The starting design was a nanobody modelled against Immunity protein 50 of a polymorphic toxin system from Bacillales.

Target sequence: MTKEWYEDTILDKTIPNFKPTNVKFITDFHYYIDYNSYYEKVSLLEMGFLVEADNKKFILKIKFYDVSSLDLIGFGNNYNQLMGFKINNLSNSGYEKRKKYFVEDYENKIIKFYCAGLEILSLVELKKSN

Starting nanobody: QVQLVESGGGLVQAGGSLRLSCAASGLTFSDYAMGWFRQAPGKEREFVAAIDDDGDTRYADSVKGRFTISRDNSKNTQYLQMNSLKPEDTAVYYCAALDAETVYGGKDWDYWGQGTQVTVSS

Predicted structure:
Amino acid sequence: MTKEWYEDTILDKTIPNFKPTNVKFITDFHYYIDYNSYYEKVSLLEMGFLVEADNKKFILKIKFYDVSSLDLIGFGNNYNQLMGFKINNLSNSGYEKRKKYFVEDYENKIIKFYCAGLEILSLVELKKSN
Amino acid sequence: QVQLVESGGGLVQAGGSLRLSCAASGLTFSDYAMGWFRQAPGKEREFVAAIDDDGDTRYADSVKGRFTISRDNSKNTQYLQMNSLKPEDTAVYYCAALDAETVYGGKDWDYWGQGTQVTVSS
Repeated sequence: MTKEWYEDTILDKTIPNFKPTNVKFITDFHYYIDYNSYYEKVSLLEMGFLVEADNKKFILKIKFYDVSSLDLIGFGNNYNQLMGFKINNLSNSGYEKRKKYFVEDYENKIIKFYCAGLEILSLVELKKSN
Repeated sequence: QVQLVESGGGLVQAGGSLRLSCAASGLTFSDYAMGWFRQAPGKEREFVAAIDDDGDTRYADSVKGRFTISRDNSKNTQYLQMNSLKPEDTAVYYCAALDAETVYGGKDWDYWGQGTQVTVSS
């Protein structure tokens, strides 16, 4: 019924065995306010992640829409390591429309928040000498 | 093929009313938010009103209290009732549709109609 956030995207097409645990570090964090499709002001969060799979490294960029209840705990210093990165689709749980997804770092709990939607912006392989 | 076809435009005197209709085909109408935009000559297209798949409505400040958006899912049609019309409401009005699953994901709407002219004379 509910597909995973990475299915049918550049992510699982580029990394056929992709799992959320391949997302290792937060590399970029950009919070701002803009307008959604209904011209309502909403909080937006663009994040970059280091993904490691099949002895390759990638920078994954995701835009999260209409972010709420954003908690940061111990965030900072070097790259923030994620242990158990997960995006939970709450659509089958009587959720509020604007809290369709719950994003968390399950083991380290350095970040968690709700959002109404997300979009994978890019996936770029890191090569030594492109 | 998704098609959105507007109707109901025309010439009306200031203070008058018009009702625009937009009939949709080629999509599952109940899965879509519906909206109206308008564009006057030499100006940027602007948001007028939207109604989501649950029937919740939004309006631009310039039309609040004068315009009412509605939808009838059994007829695959949305409507814009425009009351107390002013010359500054003169524009081409466009119907638009947006997948309700992605409505919070950006500003771009998926499908657009060809537009219907509304002209409000003094």

Residues are numbered sequentially along each chain, not by an antibody scheme. All structures and effects on binding here are computed, presumably reasonable estimates rather than measurements.

The binder sat over the target's S37–Y38 loop and neighbouring strands. Its A33, A50, R58 and W109 surrounded target Y38, while framework residues F37 and F47 lay against target Y39. In CDR2, D52, D53 and D54 formed salt bridges with target K97. CDR3 hydrogen-bonded to target S37 and reached D34, Y35 and A116.

## Variant 1: A33L/V103I

Binder A33, in CDR1, rested against target Y38, which V103 in CDR3 only grazed. The A33L/V103I variant showed poorer predicted binding and was dropped. It had no reliable pose. Both mutations added bulk near Y38, so crowding was plausible, but the pair could not reveal which was responsible.

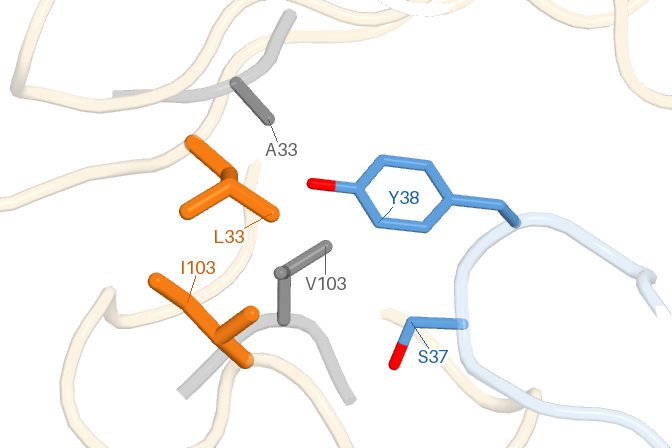
A33L and V103I near target S37 and Y38, with old side chains in gray, new ones in orange and target residues in blue. Throughout, dashed lines are the polar contacts of just the one model drawn; a bond that most other predictions lack is treated as absent in the text.

## Variant 2: Y104K/G106A

In CDR3, Y104 lay against target A116, and the G106 backbone hydrogen-bonded to target S37. With Y104K/G106A, predicted affinity held about level, and the parent was retained. The pose shifted: the K104 backbone now bonded to S37, and A106 met target Y35. New backbone bonds to target Y38 may have offset the loss of binder F37's contact with Y39.

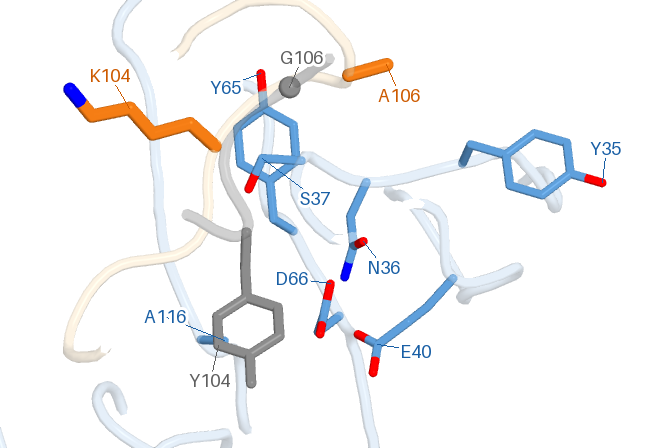
Y104K and G106A with target Y35, S37, Y65 and A116.

## Variant 3: Y104K

Here Y104, the tyrosine against target A116, was changed alone. The model said Y104K weakened the interface, and it was set aside. No dependable pose emerged. Lysine presumably replaced the ring's packing poorly, and G106A may have compensated in the previous variant by allowing another arrangement.

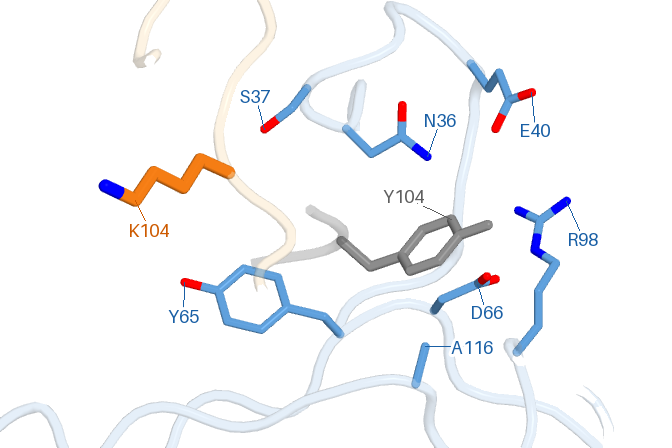
Y104K laid onto the parent's pose, with target S37, Y65 and A116.

## Variant 4: A33L

The alanine against target Y38 was also changed alone. The A33L variant showed poorer computed binding and was discarded. Again the pose was uncertain. Leucine was thus enough to do harm without V103I, probably because it needed more room than Y38 left.

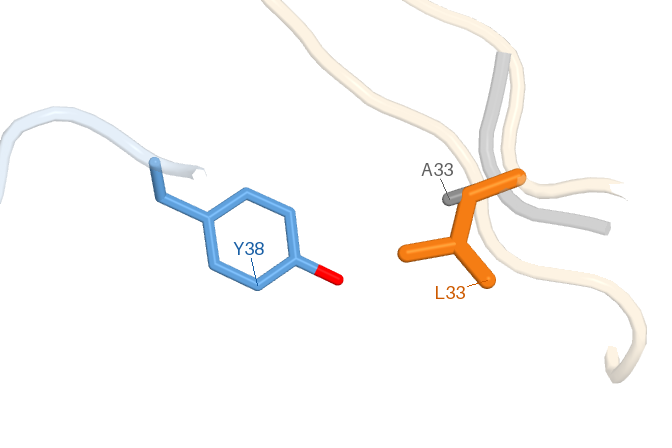
A33L beside target Y38.

## Variant 5: G106D

This mutation put a charged side chain on the glycine whose backbone bonded to target S37. After G106D, expected affinity was essentially unchanged, so the parent stayed. D106 kept a hydrogen bond to S37, though not the backbone-to-backbone one. The position apparently accepted a short side chain without profiting from it.

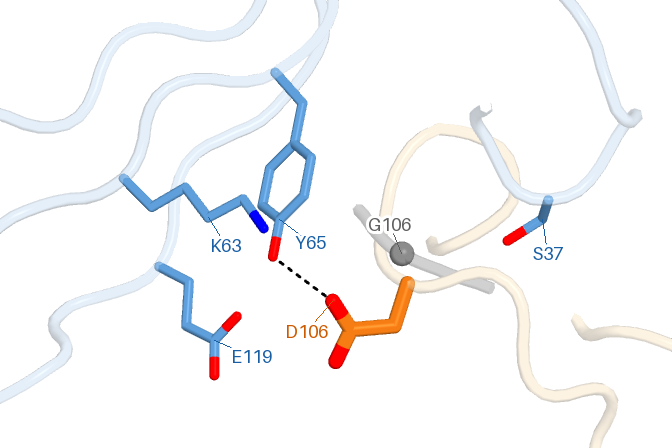
G106D with target S37, K63, Y65 and E119.

## Variant 6: R58H

R58, in CDR2, leaned on target Y38 and formed a salt bridge with target E40. The model said R58H strengthened the interface, and this became the parent. H58 packed against both residues and hydrogen-bonded to E40, while binder Y104 gained contact with target Y65. A compact ring may have fitted here better than flexible arginine, even without the salt bridge.

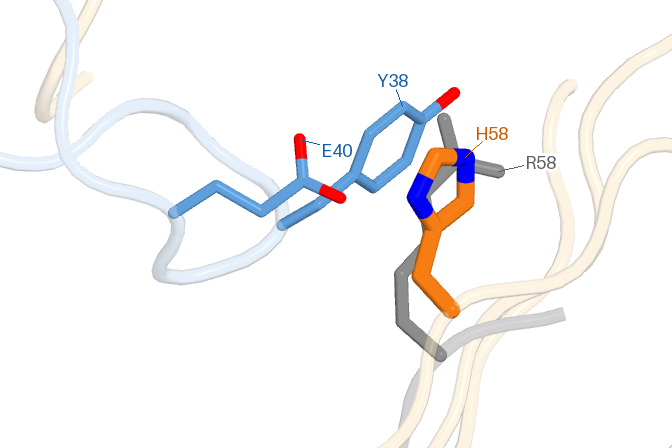
R58H with target Y38 and E40.

## Variant 7: D54W/G105S

Binder D54 paired with target K97, and G105 lightly brushed target Y35, N36 and Y65. The D54W/G105S variant showed much the same predicted binding and was not kept. W54 packed against K97, and S105 made only glancing contacts. Binder D56 gained a salt bridge to K97 as D53 lost one, suggesting that the CDR2 acids could stand in for one another.

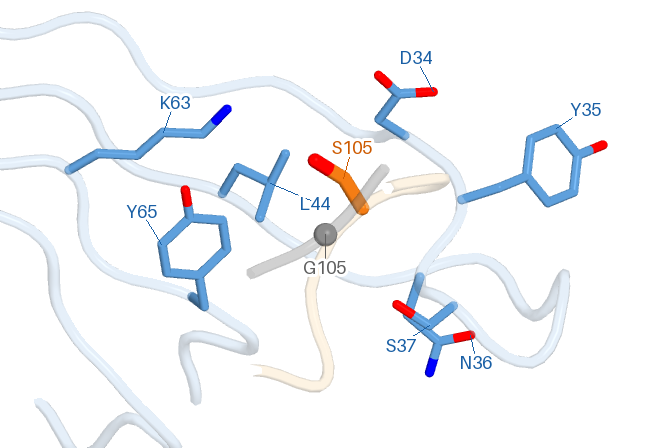
G105S with target Y35, N36, K63 and Y65.

## Variant 8: V103Y

In the parent, V103 had no consistent contact with the target. As a result of V103Y, predicted affinity increased, and the mutation was carried forward. Y103 lay against target Y38 and bonded through its backbone to S37, and binder D52 also met Y38. The larger ring probably gave an idle position something to hold, helping to settle CDR3 against the target loop.

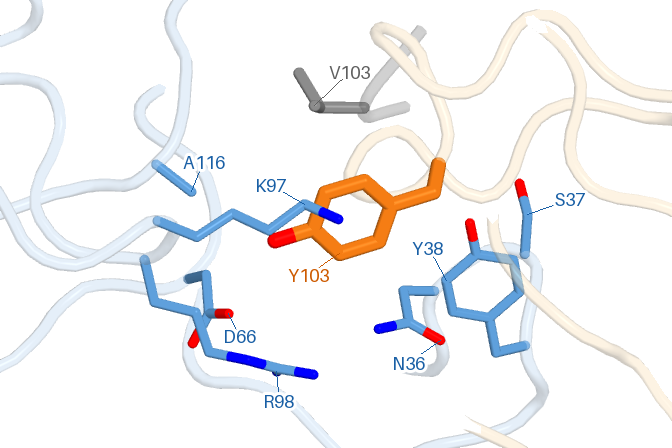
V103Y with target S37 and Y38, the old binder laid onto the new pose.

## Variant 9: W109F

W109, in CDR3, hydrogen-bonded to the backbone of target S37 and packed against Y38. The model said W109F greatly weakened the interface, and it was rejected. F109 touched S37 without the hydrogen bond, and the pose moved, taking binder A33, A50 and D52 off Y38. Phenylalanine is smaller and lacks the indole NH, so tryptophan's shape and donor probably both helped locate the binder.

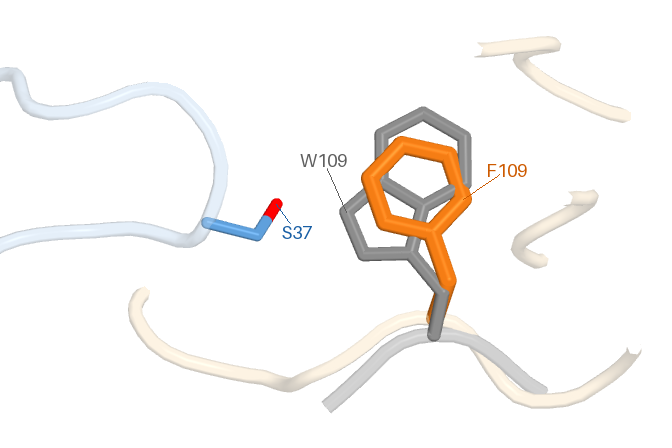
W109F with target S37, the old binder laid onto the new pose.

## Variant 10: K107V/W109T

Binder K107 by now only skimmed target S37, while W109 still held S37 and Y38. The K107V/W109T variant showed far poorer predicted binding and was abandoned. It yielded no trustworthy pose. Losing tryptophan was a likely cause, given W109F, but the share due to K107V could not be separated.

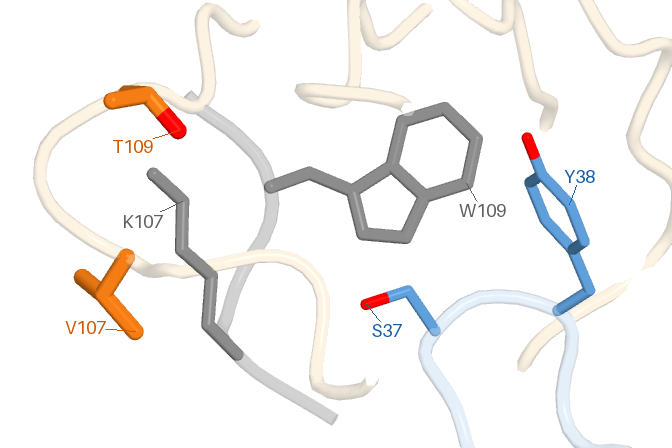
K107V and W109T laid onto the parent's pose, with target S37 and Y38.

## Variant 11: Y104P/G105F

Y104 covered target Y65, A116 and G117, while G105 scarcely reached Y65. With Y104P/G105F, computed affinity increased, giving a new parent. F105 took over that patch and bonded to target S37 through its backbone. P104 packed against Y38 and made the backbone-to-backbone bond with S37 that Y103 gave up. The jobs had effectively moved one residue along CDR3. Proline may have stiffened the loop while phenylalanine supplied the packing, though neither was tested alone.

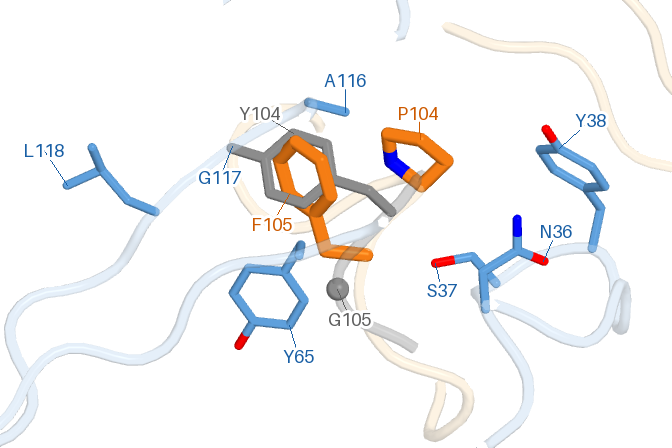
Y104P and G105F with target S37, Y38, Y65, A116 and G117.

## Variant 12: D31K

This mutation reversed the charge of a CDR1 residue with no lasting target contact. The model said D31K left the interface intact, and the parent remained. K31 did not engage the target either, so its charge presumably mattered little.

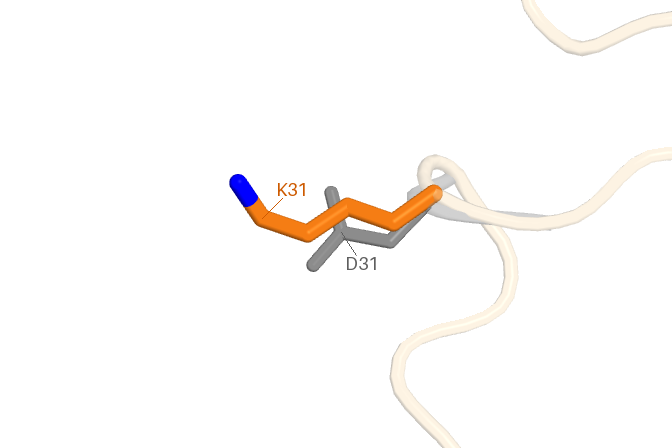
D31K with the old binder laid onto the new pose and no target residue close enough to draw.

## Variant 13: L98F

L98, near the start of CDR3, made only faint contact with target S37. The L98F variant showed poorer predicted binding and was not adopted. F98 packed against both S37 and Y38, so the contacts did not explain the loss. The ring may have crowded an already occupied area.

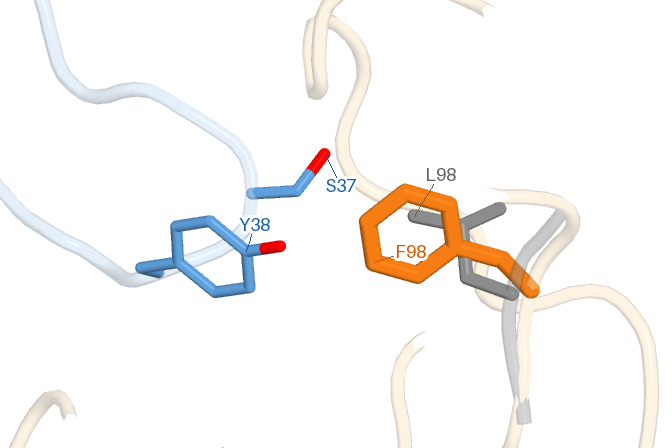
L98F with target S37 and Y38, the old binder laid onto the new pose.

## Variant 14: D56E/F105L

Binder D56 formed a salt bridge with target K97, and F105 covered target Y65, A116 and G117. As a result of D56E/F105L, expected affinity increased, and both mutations were kept. Each new residue reproduced its predecessor's contacts, while binder D52 lost its bridge to K97. Glutamate's reach or leucine's fit might have helped, but the contacts offered no clear explanation and neither mutation was isolated.

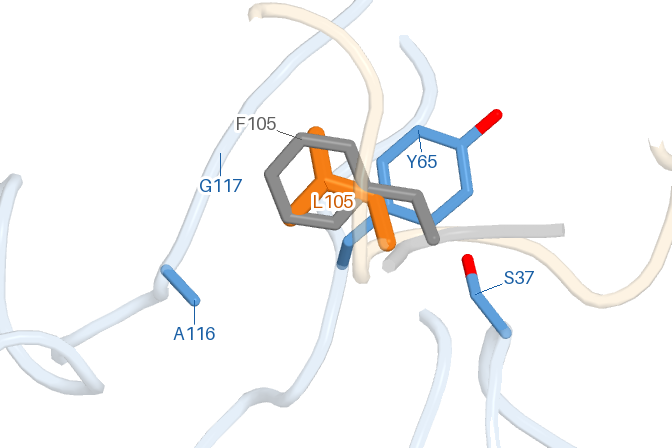
F105L with target S37, Y65, A116 and G117.

## Variant 15: G106L

G106 still bonded backbone to backbone with target S37. The model said G106L severely weakened the interface, and the parent stood. L106 packed against target D34, Y35 and N36, but the backbone-to-backbone bond went and the pose shifted. Binder Y103 left S37 and Y38, and E56 yielded K97 to D52 and D53. Alanine and aspartate had been tolerated in an earlier parent, so leucine's bulk, or the remodelled loop's tighter fit, probably displaced CDR3.

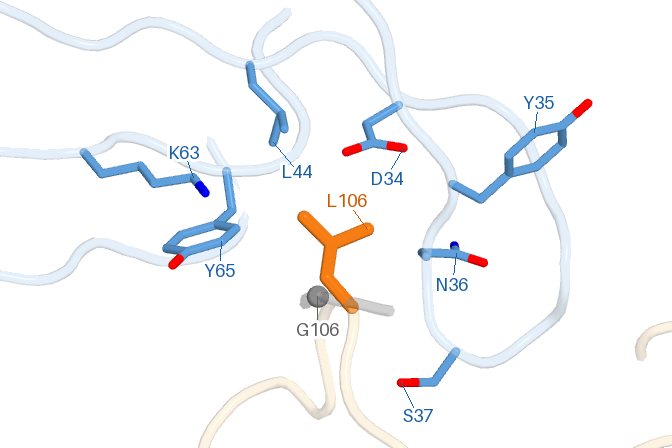
G106L with target D34, Y35, N36 and S37.

## What this target wants

The best design was variant 14, carrying D56E/R58H/V103Y/Y104P/F105L, with position 105 originally glycine. It had a confidently modelled interface and far better predicted binding than the start.

Final nanobody: QVQLVESGGGLVQAGGSLRLSCAASGLTFSDYAMGWFRQAPGKEREFVAAIDDDGETHYADSVKGRFTISRDNSKNTQYLQMNSLKPEDTAVYYCAALDAETYPLGKDWDYWGQGTQVTVSS

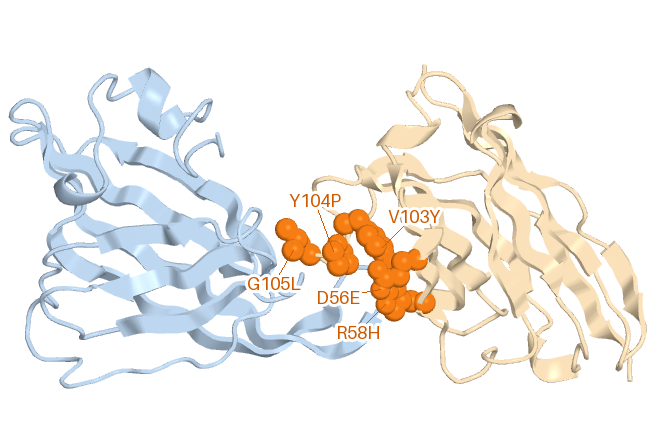
The final complex, with the target in pale blue, the binder in pale orange and side chains differing from the start as orange spheres.

The predictions favored a binder built around target S37 and Y38. S37 took backbone hydrogen bonds from binder residues 104 to 106, and another from W109, whose replacements both fared badly. Y38 was best surrounded by rings: binder F47, H58, Y103 and P104. Framework F37 and F47 covered target Y39.

Around that core, the predictions favored a hydrophobic side chain on target Y65, A116 and G117, finally L105 following P104. They also favored keeping an acid facing target K97, finally E56, although which CDR2 acid served seemed flexible. Binder K107 ended up pairing with target D34 and bonding to the Y35 backbone, but its value was never tested alone.

The modelled results argued against replacing W109, putting lysine alone at 104, or adding bulk at binder positions 33, 98 and 106. Extra contacts did not help when they came at the expense of CDR3's hold on S37 and Y38.